# Reading a nanobody interface, substitution by substitution

The target is a bacterial Phage-Barnase-EndoU-ColicinE5/D-RelE like nuclease 2 domain-containing protein, or one domain of it: MNDEPLIFIDHNGRKIRLTSERQNHILEHPEMLEQLNKIRETISSPEIVIATDADKTVHVYHRYYNTTPVTSKFLLVVVKMLDDDAFILTAFFSNRSKKGSILWQA

The starting binder is a 116-residue nanobody (VHH): EVQLVESGGGLVQPGRSLTLSCAASGFDSNFRVMGWYRQAPGKQRELVAALTSRRAAYADSVKGRFTISRDNAKNSIYLQMNSLRPEDTALYYCAAYRRNDLYTYWGQGTQVTVSS

Here is the predicted structure of the unmutated complex.
Amino acid sequence: MNDEPLIFIDHNGRKIRLTSERQNHILEHPEMLEQLNKIRETISSPEIVIATDADKTVHVYHRYYNTTPVTSKFLLVVVKMLDDDAFILTAFFSNRSKKGSILWQA
Amino acid sequence: EVQLVESGGGLVQPGRSLTLSCAASGFDSNFRVMGWYRQAPGKQRELVAALTSRRAAYADSVKGRFTISRDNAKNSIYLQMNSLRPEDTALYYCAAYRRNDLYTYWGQGTQVTVSS
Repeated sequence: MNDEPLIFIDHNGRKIRLTSERQNHILEHPEMLEQLNKIRETISSPEIVIATDADKTVHVYHRYYNTTPVTSKFLLVVVKMLDDDAFILTAFFSNRSKKGSILWQA
Repeated sequence: EVQLVESGGGLVQPGRSLTLSCAASGFDSNFRVMGWYRQAPGKQRELVAALTSRRAAYADSVKGRFTISRDNAKNSIYLQMNSLRPEDTALYYCAAYRRNDLYTYWGQGTQVTVSS
């Protein structure tokens, strides 16, 4: 497997990486094919970022899209935040936001 | 070199059926997602159906009428289109994603026209 991750820059200038393994995981939702541009946009310009109640190091970036491949209109990008690293765990479309503490709101 | 070739498009009457085929060359076990997209005049290209080894996804507008399938022995995917409607008129593209690539492979498209 290639060890060269994609790098996204979030709304605060933080580097968030997406490994090939995590891309493969995301694509177990086959409707996520061709959605890399939306993942990038959601990281750079989220509408809400929430720290989950279950694990405060897990931050969920949310963005609304009028047109998606499915009925659900929000893209959720789930990020693990460590002191010197941040990486995408998964991404998927949903009609519900994650519950938790709002870290940022546009 | 990965090449995708669609076939099976044509002019059909509403209510009839068509089967689209996509023959793939250069495929290996790393092709994890395969699917069908369509583009109607004046609209953006949209997902019709996509498939992994574990699940399939369908656009809401085609659920219950269209079925995607894959034949690994023939390196082919199919789209069975039943109960066709004029709204299904579009250029239909086969698409495939190879694990760890940054881009999707596309065929050239096959036209489906549903008209009286």

The site centres on a helical stretch of the target, from about Ser20 to Glu31, and the loop residues Leu33 and Glu34 just beyond. Of the nanobody's three binding loops, CDR1 meets target Leu27, Pro30 and Leu33, CDR2 covers Glu28 to Glu31, and CDR3 reaches Leu6, Ser20, Asn24 and Glu34. The binder's framework also contributes, notably at target Pro69 and Thr71.

Structures and outcomes alike are computed from a model's assessment of the predicted interface, and none is measured. Residues are numbered sequentially along each chain, not by an antibody scheme. Each trial modifies the best design so far, the incumbent, and is compared with it.

## 1. What does A59F do in CDR2?

Predicted affinity falls. Binder Ala59 only grazes Pro69, in a target loop, and with phenylalanine the nanobody can no longer be placed reliably. There may be too little room for a ring here. The starting design remains the incumbent.

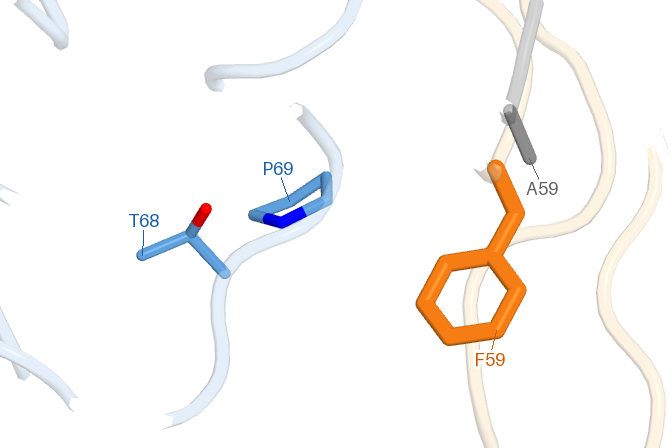
A59F beside target Thr68 and Pro69, with the old side chain in gray, the new one in orange and target residues in blue. The close-ups each come from a single predicted structure, whose polar contacts are dashed; only those that persist from model to model count as bonds in the text.

## 2. How do R55K and D101G fare together?

Predicted binding is weaker, and neither substitution is kept. In CDR2, Arg55 hydrogen-bonds to target His29 and the Glu28 backbone while resting on Pro30. In CDR3, Asp101 hardly reaches target Gln23. The variant's position on the target is uncertain. Lysine may miss arginine's bonding geometry, or glycine may loosen CDR3, but the pair cannot separate these explanations.

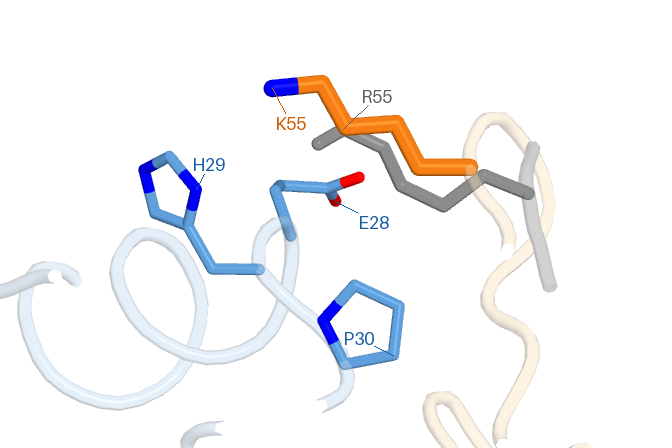
R55K with target Glu28, His29 and Pro30.

## 3. What follows from T104R in CDR3?

Predicted affinity is lower, so threonine stays. Binder Thr104 lies against target Glu34 and hydrogen-bonds to it. Arginine could in principle pair with that carboxylate, yet no dependable complex emerges. Its length may be a poor fit where a short hydroxyl side chain already reaches its partner.

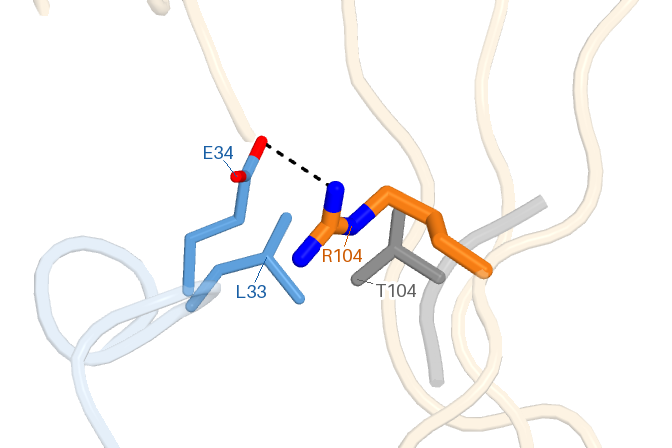
T104R near target Leu33 and Glu34.

## 4. How does R55L compare?

This variant has weaker predicted binding and is set aside. A leucine side chain might still cover target Pro30, but it cannot make arginine's hydrogen bonds to His29 and the Glu28 backbone. Lost polar contact is a plausible cause, though the new structure is too uncertain to confirm it.

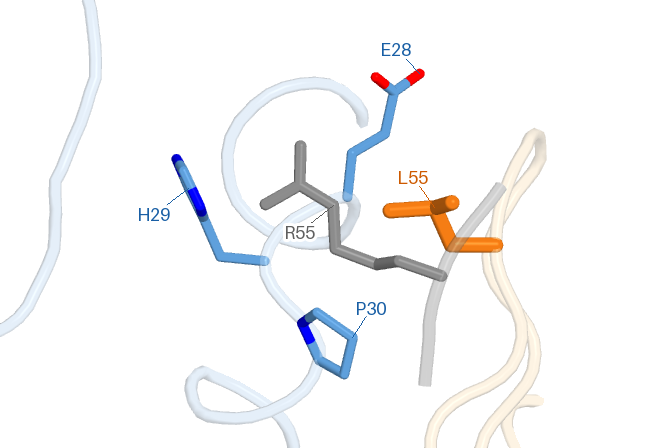
R55L alongside target Glu28, His29 and Pro30.

## 5. What is the effect of A56T in CDR2?

Predicted affinity rises, and this variant becomes the incumbent. Binder residue 56 only brushes target Pro30, whether as alanine or threonine, so the contacts do not explain the gain. The branched side chain might influence the shape of CDR2.

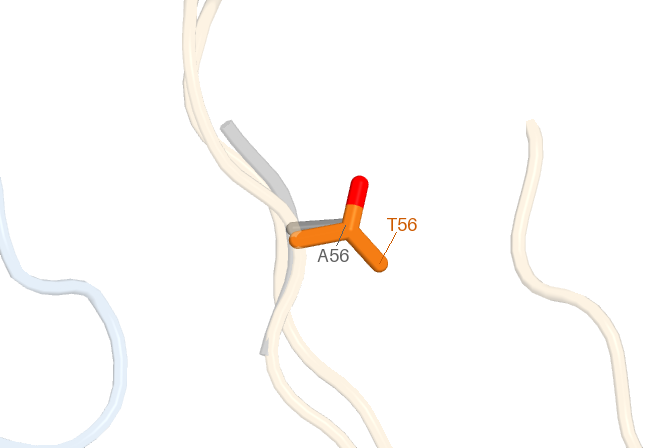
A56T, with no target residue close enough to be drawn.

## 6. What happens when R99Y joins T104F?

The pair lowers predicted affinity and is dropped. In the incumbent's CDR3, Arg99 makes marginal contact with target Asn24, and Thr104 hydrogen-bonds to target Glu34. The variant has no trustworthy placement. Phenylalanine lacks threonine's hydroxyl and, like the arginine of trial 3, is much larger, although R99Y may share the blame.

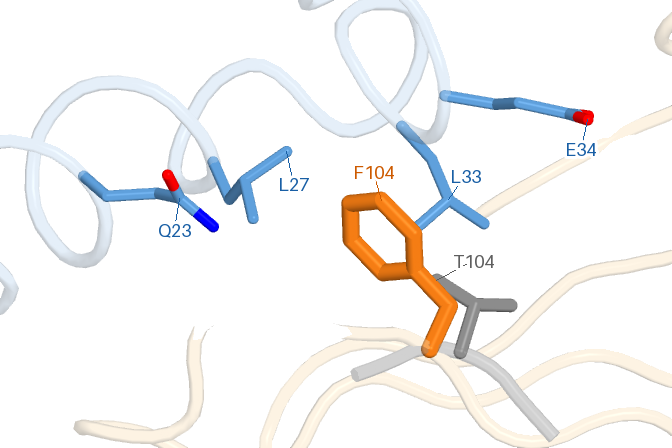
T104F with target Gln23, Leu27, Leu33 and Glu34.

## 7. How does the interface respond to A57D?

Predicted binding is far weaker, and alanine is retained. Ala57, in CDR2, sits against target Glu31. Aspartate would bring extra bulk and a negative charge up to that acidic side chain. Repulsion is a likely cause, inferred from the old contact because the new complex is poorly defined.

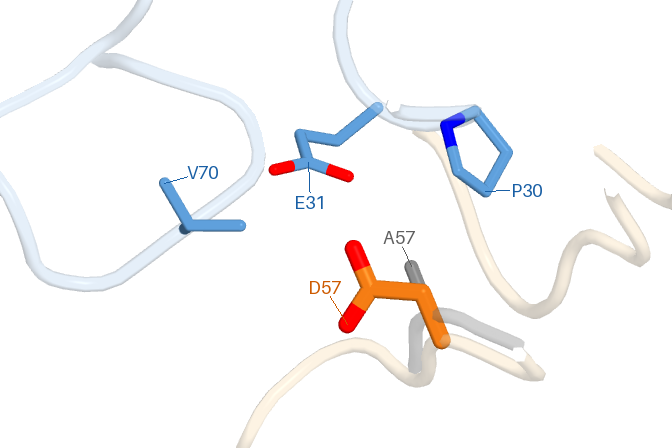
A57D laid onto the earlier design's pose, with target Pro30, Glu31 and Val70.

## 8. What do R32H and L102F do as a pair?

Predicted affinity is much higher, and both substitutions pass into the incumbent. In CDR1, Arg32 has no consistent partner, whereas His32 hydrogen-bonds to the backbone of target Asn24 and lies along Asn24, Leu27 and Glu28. In CDR3, Leu102 touches target Ser20, whereas Phe102 spreads over Leu6, Leu18, Thr19, Ser20 and Gln23. The broad ring appears to suit this partly hydrophobic patch where strands meet helix.

Other binder residues gain contacts too: Tyr97 meets target Gln23, Arg99 forms a salt bridge with target Glu28, and the Asn100 backbone hydrogen-bonds to target Asn24. This trial alone cannot divide the credit between the substitutions.

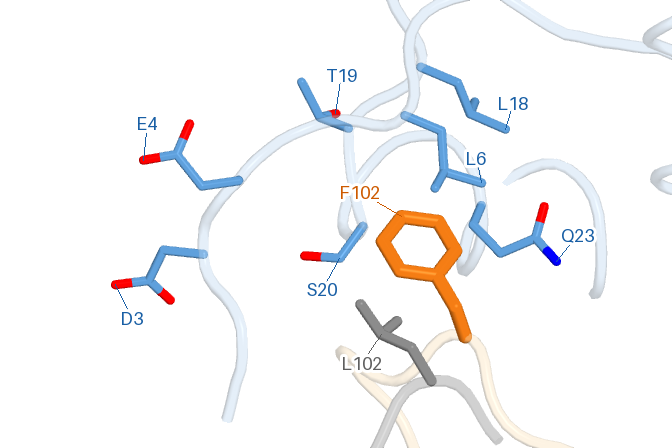
L102F among target residues including Leu6, Leu18, Thr19, Ser20 and Gln23.

## 9. What comes of combining H32T with R55N?

Predicted affinity is about the same, so the incumbent stands. Binder Thr32 gives up histidine's contacts on the helix, and Arg99 loses target Asn24 and Glu28. Binder Asn55, however, keeps the bond to the target's Glu28 backbone and the contact with Pro30, while framework Tyr37 gains a hydrogen bond to the backbone of target Leu33. Neither His32 nor Arg55 seems indispensable, though gains and losses could be cancelling.

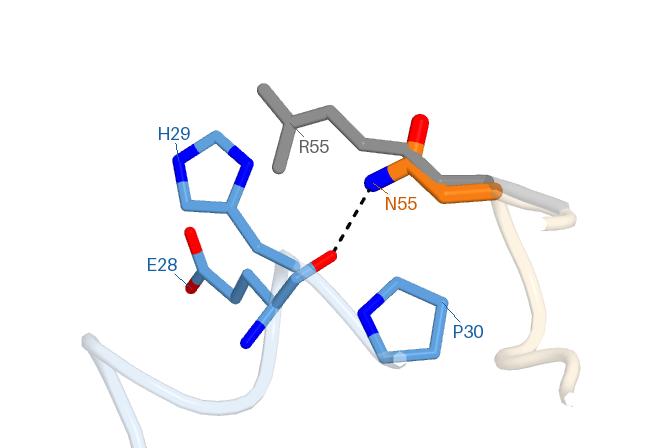
R55N next to target Glu28, His29 and Pro30.

## 10. Where do A95W and F102Y leave the design?

Predicted affinity falls sharply, and neither is carried forward. At the base of CDR3, Trp95 presses on target Leu33, which alanine scarcely reaches. Binder Tyr102 retains only Ser20 from the target patch that phenylalanine covers. Binder His32 also loses its packing on target Asn24 and Leu27, and Thr52 its packing on Glu28, although framework Asp60 gains a hydrogen bond to target Thr71. The added hydroxyl may be costly to bury, or tryptophan may shift the whole binder.

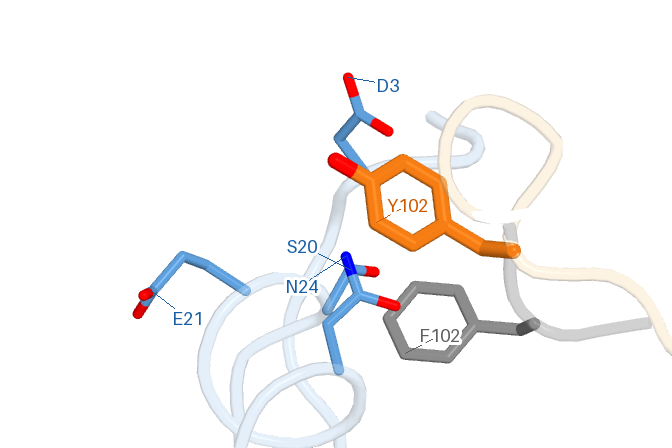
F102Y with target Asp3, Ser20, Glu21 and Asn24, the old binder laid onto the new pose.

## 11. What does Y58F do in CDR2?

Predicted binding is essentially unchanged, and tyrosine stays. Binder Tyr58 only skims target Pro69, and Phe58 makes no lasting contact. The hydroxyl apparently contributes little at this edge of the interface.

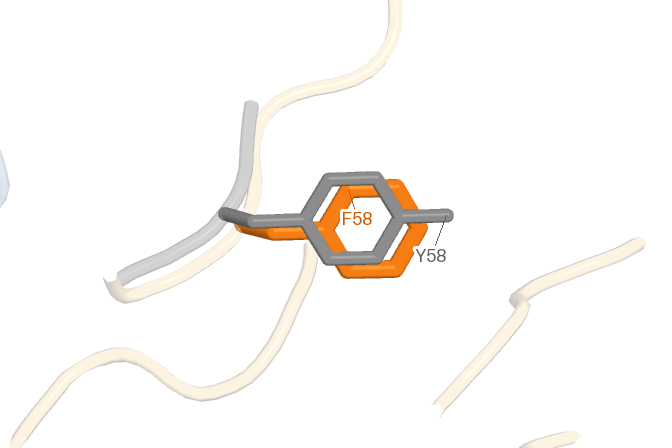
Y58F, with no target residue near enough to appear.

## 12. How does N100Y fare in CDR3?

Predicted affinity holds roughly level, leaving the incumbent in place. Binder Asn100 hydrogen-bonds to target Asn24 through both side chain and backbone. Tyr100 keeps the backbone bond, adds a main-chain bond with target Asn2, and lies against Met1, Ser20, Glu21 and Asn24.

Against that, the side-chain bond disappears, binder Tyr97 and Arg99 lose interactions with target Asn24, and binder Asp60 leaves target Thr71. The new contacts seem merely to offset the lost ones.

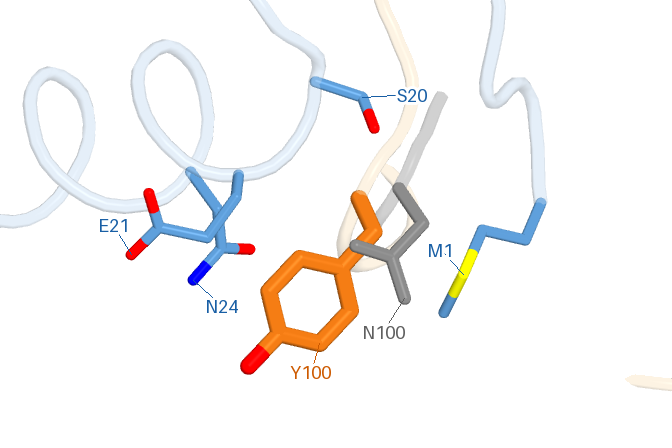
N100Y with target Met1, Ser20, Glu21 and Asn24.

## 13. What is the result of V33K in CDR1?

Predicted affinity is much lower, so valine is kept. Binder Val33 nestles against target Leu27 and Pro30, a nonpolar surface in the middle of the site. With lysine, the model finds no convincing arrangement of the two proteins. A long, charged side chain is probably hard both to fit and to bury there.

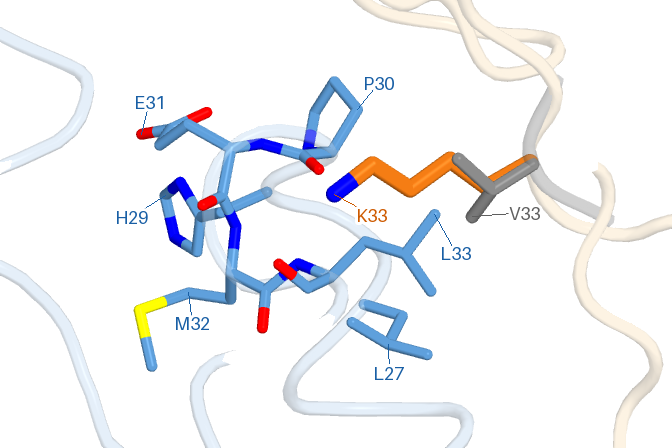
V33K laid onto the earlier design's pose, with target residues including Leu27, Pro30 and Leu33.

## 14. What happens with R55S?

Predicted binding is about as strong as before, and the incumbent keeps arginine. Binder Ser55 still hydrogen-bonds to the backbone of target Glu28, although it no longer covers Pro30 and binder Thr52 stops packing against Glu28.

Serine and asparagine both preserve this bond, which leucine cannot, suggesting that it matters more than size or charge. Lysine can also donate hydrogen bonds, but its poorer result comes alongside D101G and in an earlier incumbent.

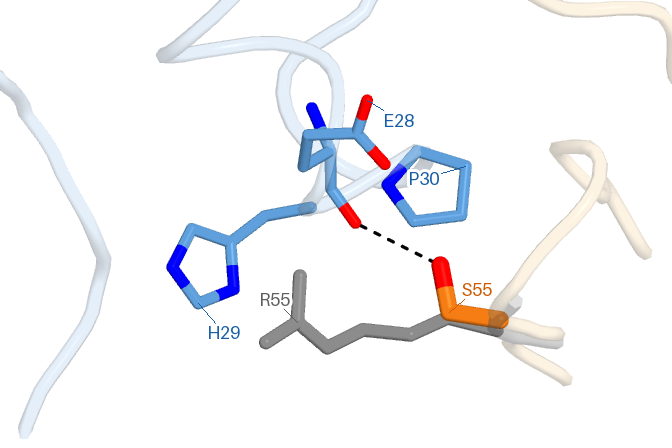
R55S beside target Glu28, His29 and Pro30.

## 15. How does T56V compare?

There is little change in predicted affinity, and threonine remains. Binder Val56 is just as peripheral to target Pro30, while the salt bridge from binder Arg99 to target Glu28 disappears at no evident cost. Valine has threonine's branched shape without its hydroxyl, so shape may be what distinguishes both from alanine.

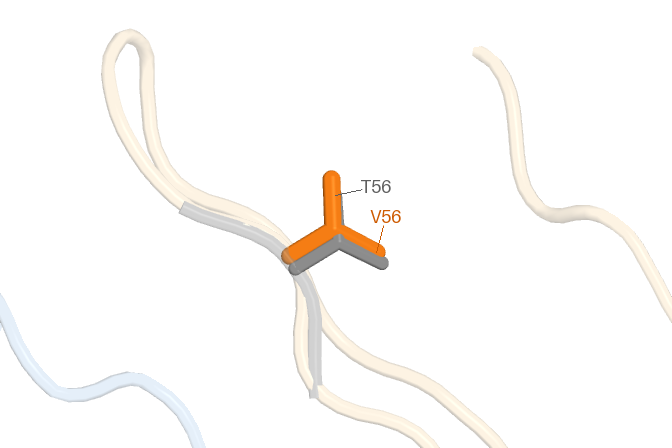
T56V, with no target residue within drawing range.

## 16. What does Y97Q do in CDR3?

Predicted binding is stronger, making this the new incumbent. Binder Tyr97 rests on target Gln23, Leu27 and Leu33 and hydrogen-bonds to Asn24. Gln97 hydrogen-bonds to target Gln23 instead and keeps the Leu33 contact.

Binder Val33 now reaches target Leu33 as well, while binder His32 loses packing on Glu28, and Thr52 on Glu28 and Pro30. A slimmer, flexible amide may fit this boundary between polar and nonpolar surface better than a rigid ring.

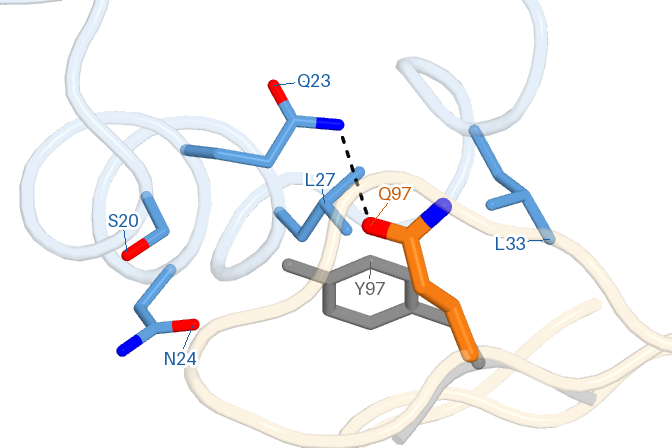
Y97Q with target Ser20, Gln23, Asn24, Leu27 and Leu33.

## 17. What is the effect of F102L?

Predicted affinity falls steeply, and phenylalanine stays. Binder Leu102 still touches target Leu6 and Gln23 but misses Leu18, Thr19 and Ser20. Binder His32 loses packing on target Asn24, and new contacts from binder Thr52 to Pro30 and Asn100 to Ser20 do not compensate. Because it changes position 102 alone, this trial supports a major role for the ring in the gain of trial 8.

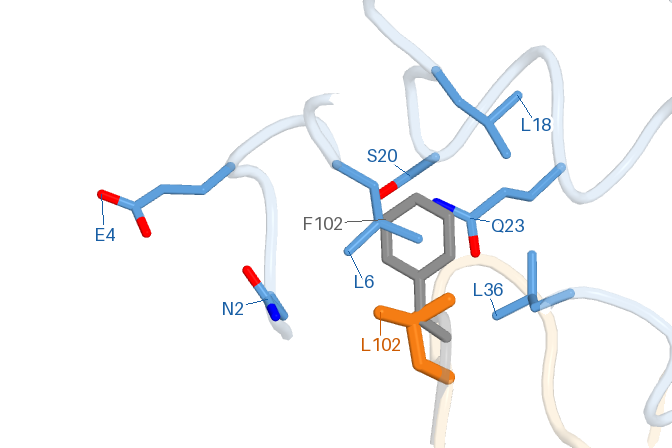
F102L among target residues including Leu6, Leu18, Ser20 and Gln23.

## The best design and what this target wants

The best design of the series comes from trial 16. It carries R32H, A56T, Y97Q and L102F, with a confidently modelled interface and much higher predicted affinity than the start.

Its sequence is: EVQLVESGGGLVQPGRSLTLSCAASGFDSNFHVMGWYRQAPGKQRELVAALTSRRTAYADSVKGRFTISRDNAKNSIYLQMNSLRPEDTALYYCAAQRRNDFYTYWGQGTQVTVSS

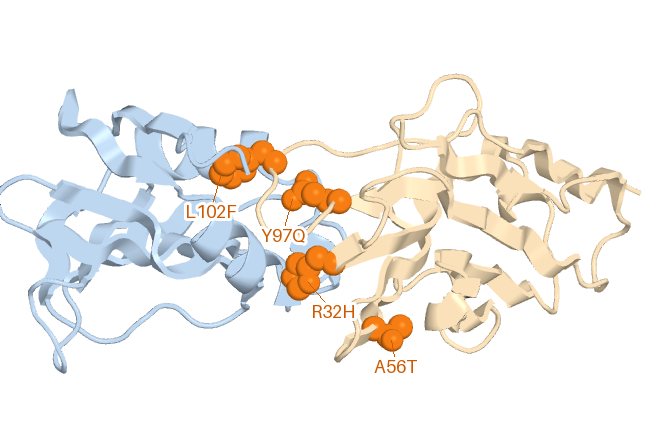
The whole final complex, with the target in pale blue, the binder in pale orange and side chains that differ from the start as orange spheres.

The predictions favor nonpolar side chains at two places on the binder: phenylalanine at 102, covering the target patch around Leu6 and Leu18, and a compact valine at 33, against target Leu27, Pro30 and Leu33.

Around these they favor well-placed polar groups: glutamine at 97 for target Gln23, threonine at 104 for target Glu34, and a hydrogen-bond donor at 55 for the target's Glu28 backbone, where arginine, asparagine and serine all serve. Binder His32 fits along the helix, though its own contribution is never isolated. Alanine suits position 57 and a small branched residue suits 56, while 58 and 100 tolerate the aromatic replacements tried. Framework Tyr37, Leu47, Asp60 and Trp106 complete the interface but are untested.

The predictions argue against an acid at 57 facing target Glu31, lysine at 33, leucine at 55 or 102, bulky residues at 59 or 104, and A95W combined with F102Y. Neither an opposite charge nor a larger footprint is enough to raise predicted affinity here: the side chain also has to suit the space and the contacts around it.